Scientist: The target is the DNA mismatch repair protein MutT, and the binder is a nanobody. Both chains are numbered sequentially from their first residue.
Target: MSAKLPSFVRVVIQNEKRELLVIFEKKWNCWVFPGGKIEPNETPLEAAKREVFEETNLIIEDSEIVAEQAFDTKNQGRMGYLVKANKYSGEIKIKELDKITDIKFKQIDYDFAVNRLFYPIIFEAD
Starting nanobody: QVQLVESGGGSVQPGESLRLSCQASGRIIGIQGMAWYRQAPGKQRELVARIFANGDIDYGDSAWGRFTISRDNTRNTVYLQMTSLNVEDTAVYYCNGEFLLSARFQLFEEYWGRGTQVTVSS

Backbone model:
């Protein structure tokens, strides 16, 4: 029996123009929201803050879980958390160049992104 | 769950061709990419070819020029057309898939097939 897969977060960060922050991940060859695996003894909100800083150099100052779902993939359970950053600071910098090739705010409808209507970001990869 | 099933392997003589197939099944919202890897005895597994959702193709160094990857999106299937095979191509060929399983949570998972043997000998 393999070990349980780590739970994970995806973080929604919106600017004053209502654009959403996305990163281009080499592994998936597409744009995704910042995020990653939750480490042992870390809450989802702590993981969101850590991952966003590591990936984008932005500092989340206030955030909340806006959705969560259990998954059973590869016969292993895990939790996914969607975290909304209510307040953040800092300047965007790519800090993990071996994993991330670009970071930008894109015009993406928040309701569309959060409510699972479509997934064009993946299919808009370069 | 998601499964990848390879077919088309077998024994051939040097200079001959083979076409490998890999079909993905299960609850898949999207296919980010599918690939062929191979592993010869005593060697590390290596990329042969990858095709991404947007159609871009990345060929591995050792298989460049003789192999062609293609796909049939209506059947979630990728193919590897191998030509001018030689003894050094003897290996287990593995299908690899990178699939979107949740749009809302952007859950991607990597899956491997069980492999299909290709043997090139006289």
């Amino acid at each position: 029996m393999s070990a349980k897969l780590p739970s994970f977060v995806r973080v929604v960060i919106q600017n004053e123009k209502r654009e959403l922050l996305v990163i281009f991940e080499k592994k998936w060859n597409c744009w995704v929201f910042p995020g990653g695996k939750i480490e042992p003894n870390e809450t989802p909100l702590e993981a969101a803050k850590r991952e966003v800083f590591e990936e984008t150099n932005l500092i989340i100052e206030d955030s909340e879980i806006v959705a969560e779902q259990a998954f059973d993939t590869k016969n292993q359970g895990r939790m996914g958390y969607l975290v909304k950053a209510n307040k953040y600071s800092g300047e965007i910098k790519i800090k993990e160049l071996d994993k991330i090739t670009d970071i930008k705010f894109k015009q993406i409808d928040y309701d569309f992104a959060v409510n699972r209507l479509f997934y064009p970001i993946i299919f808009e990869a370069d | 769950q998601v499964q990848l099933v390879e077919s088309g392997g077998g024994s051939v003589q040097p200079g001959e061709s083979l076409r490998l197939s890999c079909q993905a099944s299960g609850r898949i919202i999207g296919i980010q990419g599918m690939a062929w890897y191979r592993q010869a005895p005593g060697k590390q597994r290596e990329l042969v070819a990858r095709i991404f959702a947007n159609g871009d193709i990345d060929y591995g160094d050792s298989a460049w020029g003789r192999f062609t990857i293609s796909r049939d999106n209506t059947r979630n299937t990728v193919y590897l057309q191998m030509t001018s095979l030689n003894v050094e191509d003897t290996a287990v060929y593995y299908c690899n898939g990178e699939f979107l399983l949740s749009a809302r949570f952007q859950l991607f998972e990597e899956y491997w097939g069980r492999g299909t043997q290709v043997t090139v000998s006289s």
Every structure and every binding effect we discuss is a computer prediction, not a laboratory measurement. In the first mutant, I29V and G30S change two neighbouring CDR1 residues. What do they do?

Colleague: Together they are predicted to be beneficial, so both are carried forward. The contacts don't explain it, though. Neither I29 nor G30 has a steady contact beforehand; afterwards V29 only grazes the target's P120, S30 still touches nothing steadily, and the binder's F52 even loses its contact with the target's N29.

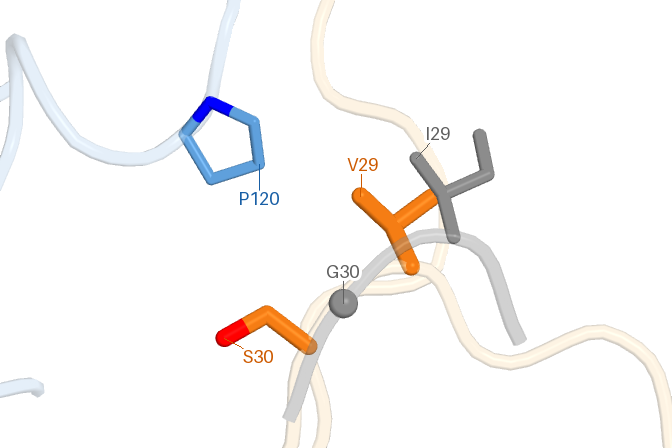
Close-up of I29V and G30S, with the old side chains in gray, the new ones in orange and the target's P120 in blue. These views use one predicted model apiece and draw its polar contacts as dashes; a bond that most other predictions lack is treated as absent in the text.

Scientist: Next, two CDR3 mutations on that background: R104F and F108L. R104 hydrogen-bonds through its side chain to the backbone of the target's V114 and packs against N115. F108 lies against the target's W28, C30 and V32.

Colleague: This mutant is predicted to destabilize the complex strongly, and the best design so far stays as it was. The prediction no longer settles on a clear way of binding, so there are no new contacts to read. One likely cost is that phenylalanine cannot replace the hydrogen bond R104 makes with its side chain, but the pair doesn't show which mutation does the harm.

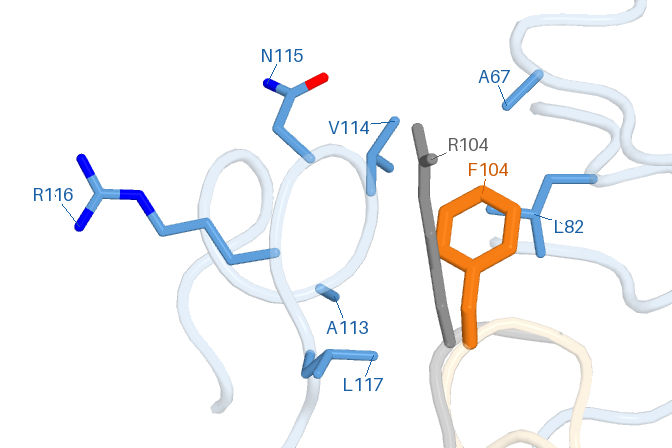
Close-up of R104F, laid onto the earlier design's pose, with target residues including L82, V114, N115 and R116.

Scientist: What if F108L comes with D56T instead? D56 is in CDR2 and has no steady contact with the target.

Colleague: That is expected to reduce affinity greatly, and neither mutation is kept. Again no clear binding arrangement emerges. Leucine is smaller than phenylalanine and has no ring, so it may cover the target's W28, C30 and V32 less well. D56T can't be ruled out as a contributor.

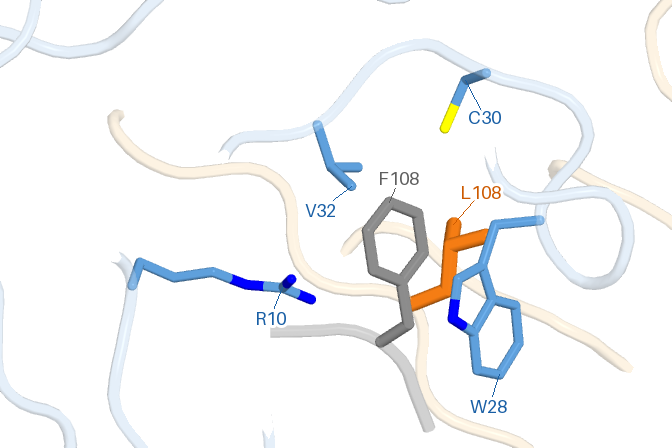
Close-up of F108L, laid onto the earlier design's pose, with the target's R10, W28, C30 and V32.

Scientist: Now three CDR3 mutations: F105L, E109L and Y111K. F105 is surrounded by the target's F8, A67, E68, Q69, F71, G80, Y81 and L82. E109 hydrogen-bonds to T73 and forms a salt bridge with R78, while Y111 packs against K74.

Colleague: Strongly deleterious, by prediction, so the best design so far is unchanged. The model finds no dependable pose. The charges offer a plausible reason: leucine at 109 cannot pair with the target's R78, and lysine at 111 would bring a positive charge towards K74. How much F105L adds is unknown.

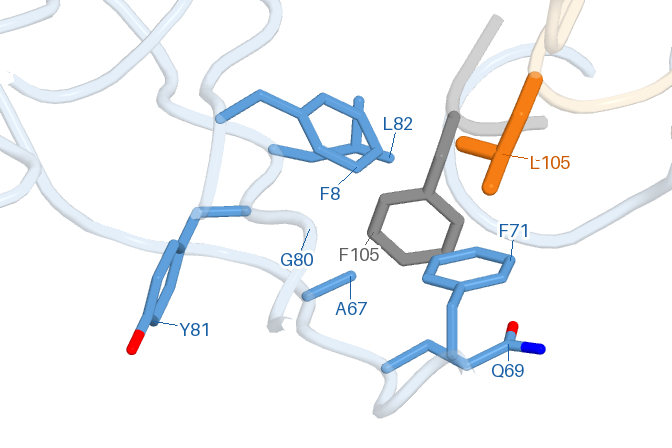
Close-up of F105L, laid onto the earlier design's pose, with target residues including F8, F71, Y81 and L82.

Scientist: And S102I, F105I and E109Y together? S102, also in CDR3, touches the target's F71.

Colleague: This mutant is predicted to destabilize the complex by a wide margin, and it is dropped. The binding pose is lost from the prediction here too. Isoleucine has no aromatic ring to offer the pocket around F105, and tyrosine has no negative charge for R78. Either could matter; the mutant doesn't separate them.

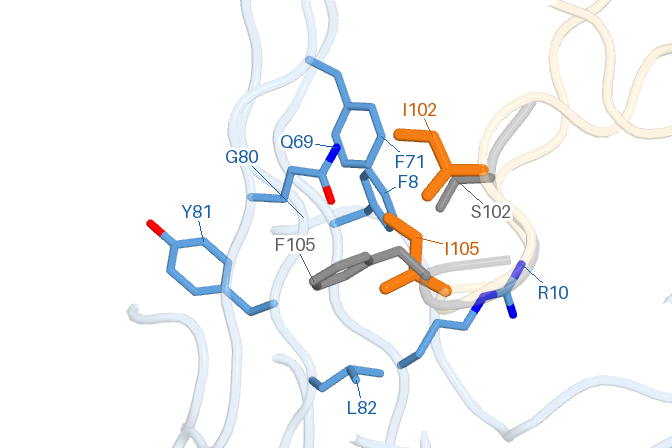
Close-up of S102I and F105I, laid onto the earlier design's pose, with target residues including F8, F71, Y81 and L82.

Scientist: Consider D56T and F108L again, now joined by a third mutation, E98L. E98 is a CDR3 residue resting on the target's W28.

Colleague: These three are predicted to stabilize the complex, and all become part of the best design so far. L98 packs on the target's K27 and W28, while L108 keeps W28 but gives up C30 and V32. T56 just grazes N29. Elsewhere, F52 and N54 now contact N29, and E110 forms a salt bridge with K27, although E109 loses T73 and E110 loses its backbone hydrogen bond to K74.

D56T and F108L without E98L fared far worse, so E98L makes the difference in this setting. Probably a nonpolar leucine suits W28 better than a charged glutamate.

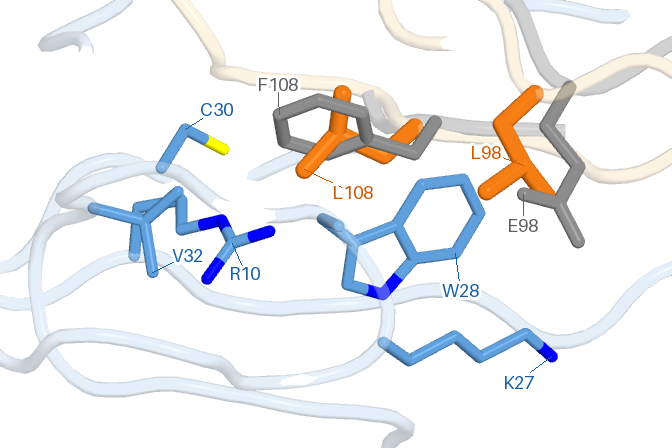
Close-up of E98L and F108L, with the target's R10, K27, W28, C30 and V32.

Scientist: On that new background, take R104F with F105M and L108V, all in CDR3. R104 still hydrogen-bonds to the backbone of V114, F105 still fills its pocket, and L108 rests on W28.

Colleague: The mutant is expected to reduce affinity severely, so none of the three is retained. No convincing pose survives. Methionine lacks the ring that F105 places among the target's F8, F71 and Y81, which may be part of the problem, but three simultaneous mutations leave the blame open.

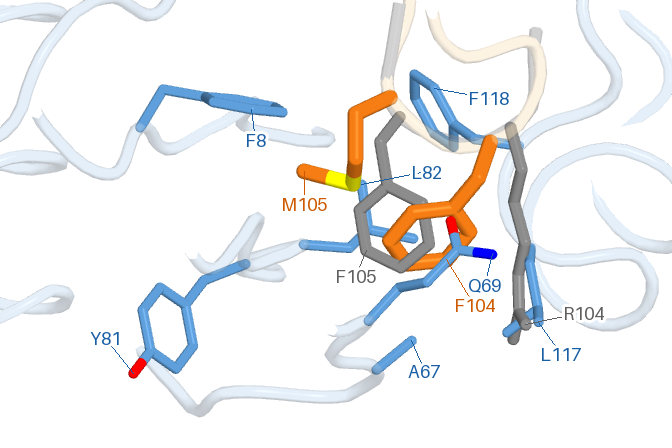
Close-up of R104F and F105M, with target residues including F8, Q69, Y81 and L82.

Scientist: Then R104F with I31V? I31 is in CDR1 and has no steady target contact.

Colleague: That pair is predicted to be beneficial, and both mutations are carried forward. F104 gives up the bond to V114 but packs on the target's L82, Y110, N115 and R116, and its backbone hydrogen-bonds to Y110. Nearby, E109 adds a salt bridge with K74, E110 regains its backbone hydrogen bond to K74, and Y111 packs there again.

An aromatic side chain plausibly suits the surface around L82 and Y110. V31 makes no steady contact, though its share isn't isolated. The earlier failures containing R104F therefore can't be pinned on that mutation alone.

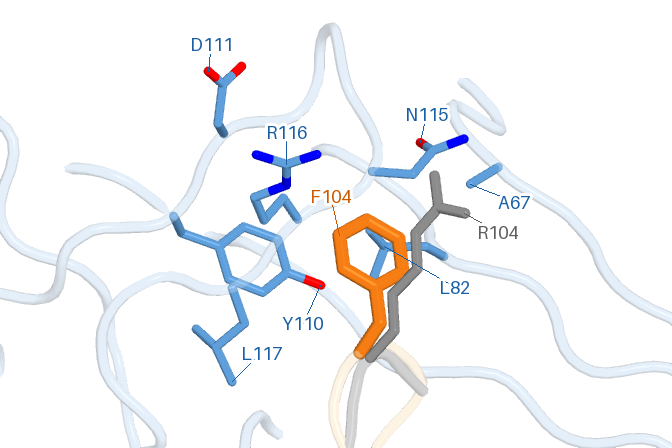
Close-up of R104F, with target residues including L82, Y110, N115 and R116.

Scientist: What about S30N, F52L and F105Y? S30 now touches the target's F123, and F52, in CDR2, packs on N29.

Colleague: Strongly deleterious in the predictions, so the best design so far holds. No reliable pose remains. Tyrosine keeps the ring at 105 but adds a polar hydroxyl, which may be unwelcome among the pocket's many nonpolar residues. The other two mutations could contribute as well.

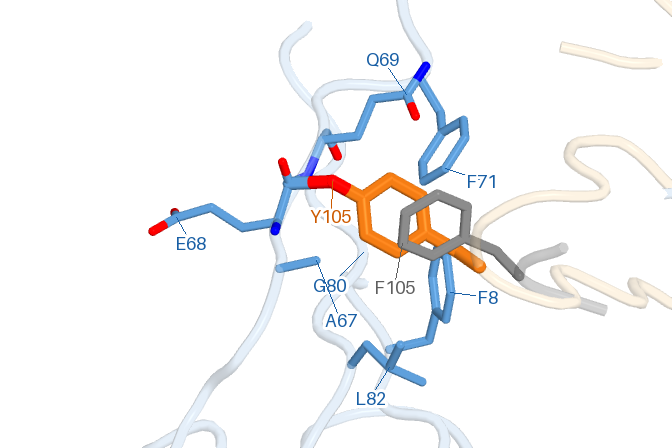
Close-up of F105Y, with target residues including F8, A67, F71 and L82.

Scientist: Two more in CDR3: L100A and L107Y. L100 packs on the target's I122 and F123, L107 on F8 and F71.

Colleague: Together they are predicted to destabilize the complex badly, and they are set aside. The prediction loses its grip on how the chains meet. Alanine gives up most of leucine's nonpolar surface, a likely loss beside I122 and F123, while the effect of L107Y can't be separated.

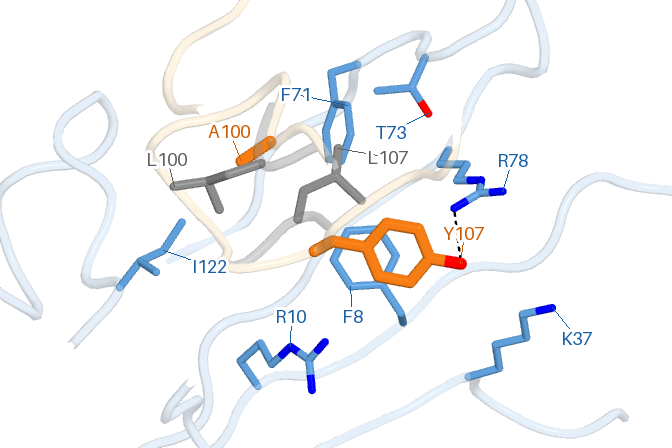
Close-up of L100A and L107Y, with target residues including F8, F71 and I122.

Scientist: How does V29I with F52V do?

Colleague: It is expected to reduce affinity greatly, and the best design so far is not replaced. Here a pose does survive. V52 touches the target's W28 as well as N29, and R50 also reaches W28. However, L98 loses K27, L108 loses W28, and F104 exchanges Y110 for V114. The smaller valine may support this area less well than phenylalanine; I29 still has no steady contact.

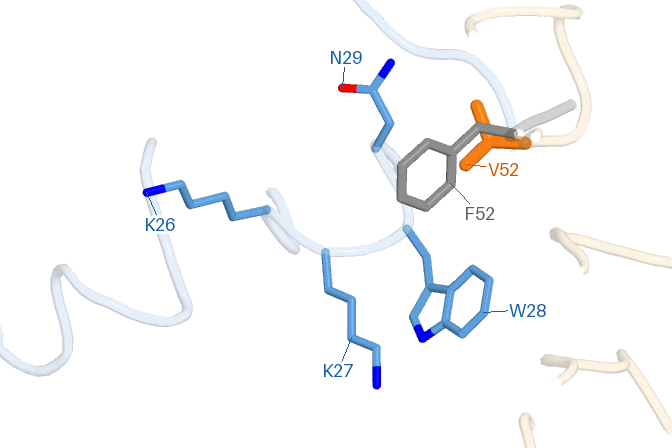
Close-up of F52V, with the target's K26, K27, W28 and N29.

Scientist: Next, F99V, L108M and E109T in CDR3. F99 only brushes the target's W28, L108 packs on it, and E109 forms salt bridges with K74 and R78.

Colleague: A strongly deleterious prediction, so nothing changes in the best design so far. No trustworthy pose is left. Threonine is uncharged and cannot form either salt bridge, which is a reasonable suspect, though not an isolated one.

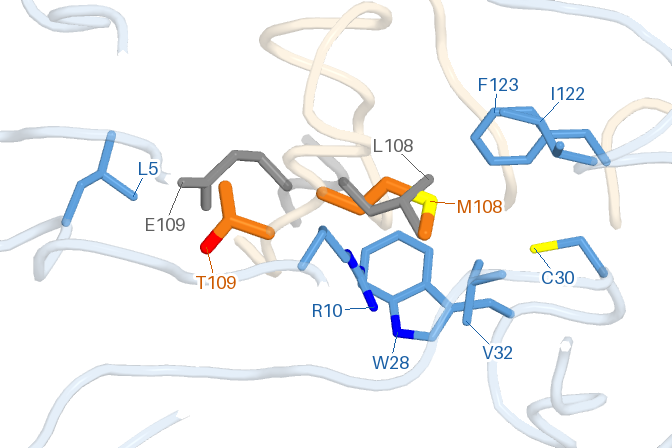
Close-up of L108M and E109T, with target residues including W28, C30, V32 and I122.

Scientist: And L100Y with F104V?

Colleague: The pair is predicted to destabilize the complex severely, and it is not adopted. Y100 makes only slight contacts with the target's C30, W31, V32 and P120 instead of packing on I122 and F123. V104 packs on V114 but loses F104's four packing partners and the backbone bond to Y110. Q32 gains side-chain hydrogen bonds to the backbones of W28 and N29, yet N54 loses N29 and L98 loses K27. Valine is probably too small to replace phenylalanine at 104.

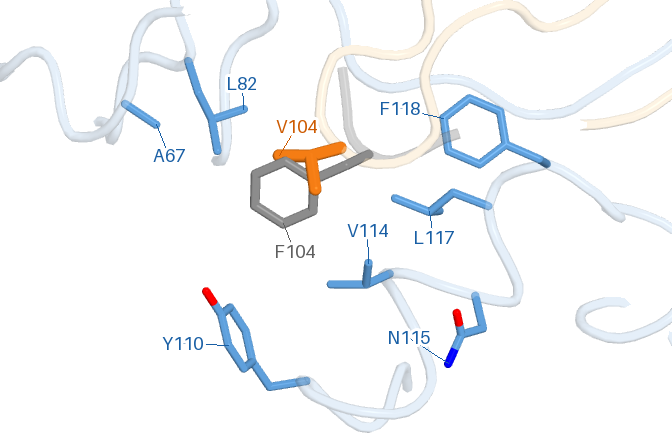
Close-up of F104V, with target residues including L82, Y110, V114 and N115.

Scientist: Now V29E, L108F and E110G. L108F restores the starting residue, and E110 currently forms a salt bridge with the target's K27 and a backbone hydrogen bond to K74.

Colleague: This is expected to reduce affinity by a large amount, so L108 and E110 stay. The pose becomes uncertain throughout. Glycine has no side chain to pair with K27, which may explain part of the loss. Whether F108 could work beside L98 on its own remains untested.

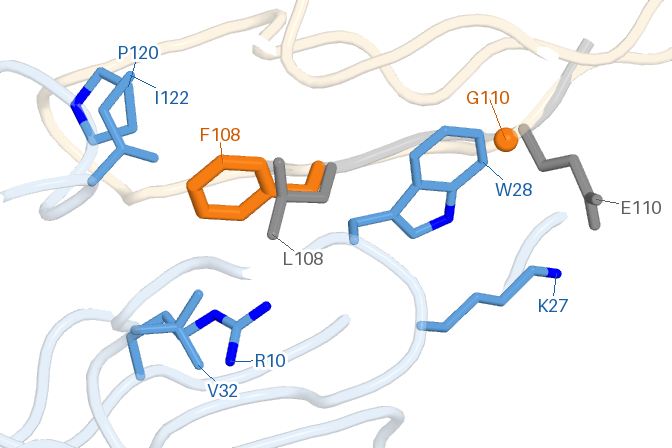
Close-up of L108F and E110G, with target residues including K27, W28, V32 and I122.

Scientist: What of Q32F, L101F and F105V? Q32, in CDR1, lightly touches W28, C30, I122 and F123; L101, in CDR3, grazes T73.

Colleague: Predicted to be strongly deleterious, and rejected. The nanobody shifts on the target. F32 packs on C30 and I122, but F101 has no steady contact and V105 keeps only G80 and Y81 from the whole pocket. N54, L98 and F104 also lose contacts with N29, K27 and Y110. Valine is likely too small for the space F105 fills.

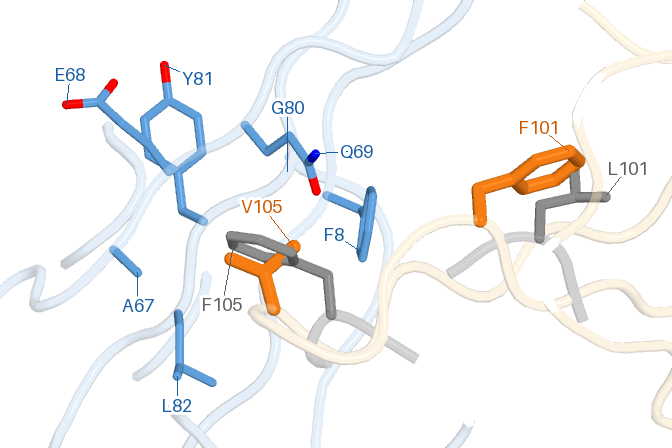
Close-up of L101F and F105V, with target residues including F8, A67, Y81 and L82.

Scientist: Try T56D, which restores the starting residue, with L100W.

Colleague: The mutant is predicted to be deleterious, though less drastically than many others, and the best design so far remains. D56 grazes N29 just as T56 does. W100 leaves I122 and F123 for C30, and the pose shifts: Q32 gains hydrogen bonds to the backbones of W28 and N29, while N54 loses N29, F104 loses R116 and E109 loses K74. Tryptophan may simply be too bulky for leucine's place.

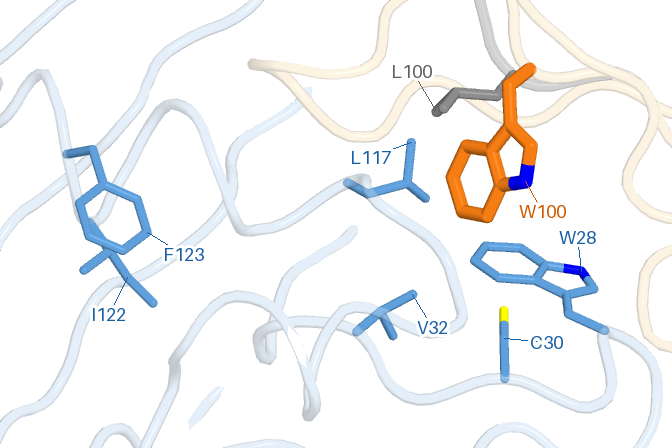
Close-up of L100W, with target residues including W28, C30, I122 and F123.

Scientist: And L98F with L101R?

Colleague: They are predicted to destabilize the complex strongly, and neither is kept. F98 still packs on K27 and W28, so its own contacts show no clear fault. R101, however, brings a positive charge close to the target's R78, and repulsion is the likelier problem. E109 loses its salt bridge with K74, and E110 its backbone bond there.

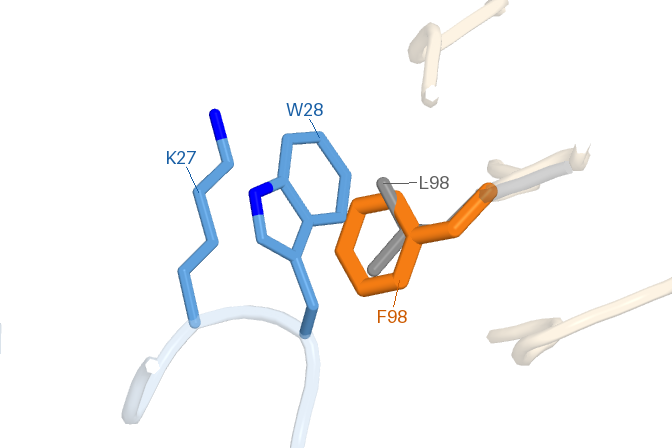
Close-up of L98F, with the target's K27 and W28.

Scientist: So which design comes out on top?

Colleague: The one reached with I31V and R104F. It also carries I29V, G30S, D56T, E98L and F108L, and its predicted binding is far better than the starting design's.
Final nanobody: QVQLVESGGGSVQPGESLRLSCQASGRIVSVQGMAWYRQAPGKQRELVARIFANGTIDYGDSAWGRFTISRDNTRNTVYLQMTSLNVEDTAVYYCNGLFLLSAFFQLLEEYWGRGTQVTVSS

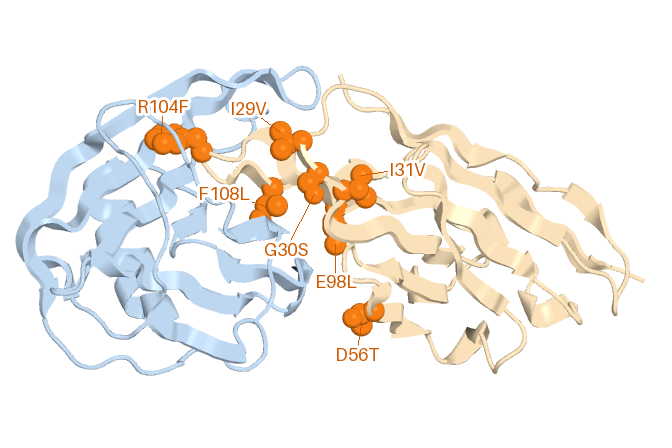
The whole final complex, with the target in pale blue, the binder in pale orange and the side chains that differ from the start as orange spheres.

Scientist: What does this target want from a binder?

Colleague: The predictions favor a mostly nonpolar CDR3 with acidic residues at its end. F105 is central: leucine, isoleucine, methionine, tyrosine and valine all appear in much weaker mutants, though always alongside other mutations. Phenylalanine at 104 suits the area around the target's L82 and Y110. Leucine at 98 suits W28 and makes leucine at 108 workable. Leucine at 100 suits I122 and F123; alanine, tyrosine and tryptophan there all accompany losses. L107, against F8 and F71, is also best left alone on present evidence.

At 109 and 110, the predictions favor glutamates, which pair with the target's K74, R78 and K27. In CDR2, F52 is worth keeping beside N29. Q106 bonds to R10 through its backbone and to the backbone of F33 through its side chain, but no mutation tests it.

What to avoid is shrinking the large nonpolar side chains, removing the acids, or adding positive charge near K74 and R78. Most of these mutations were tested in combination, so single changes would be the way to firm up each lesson.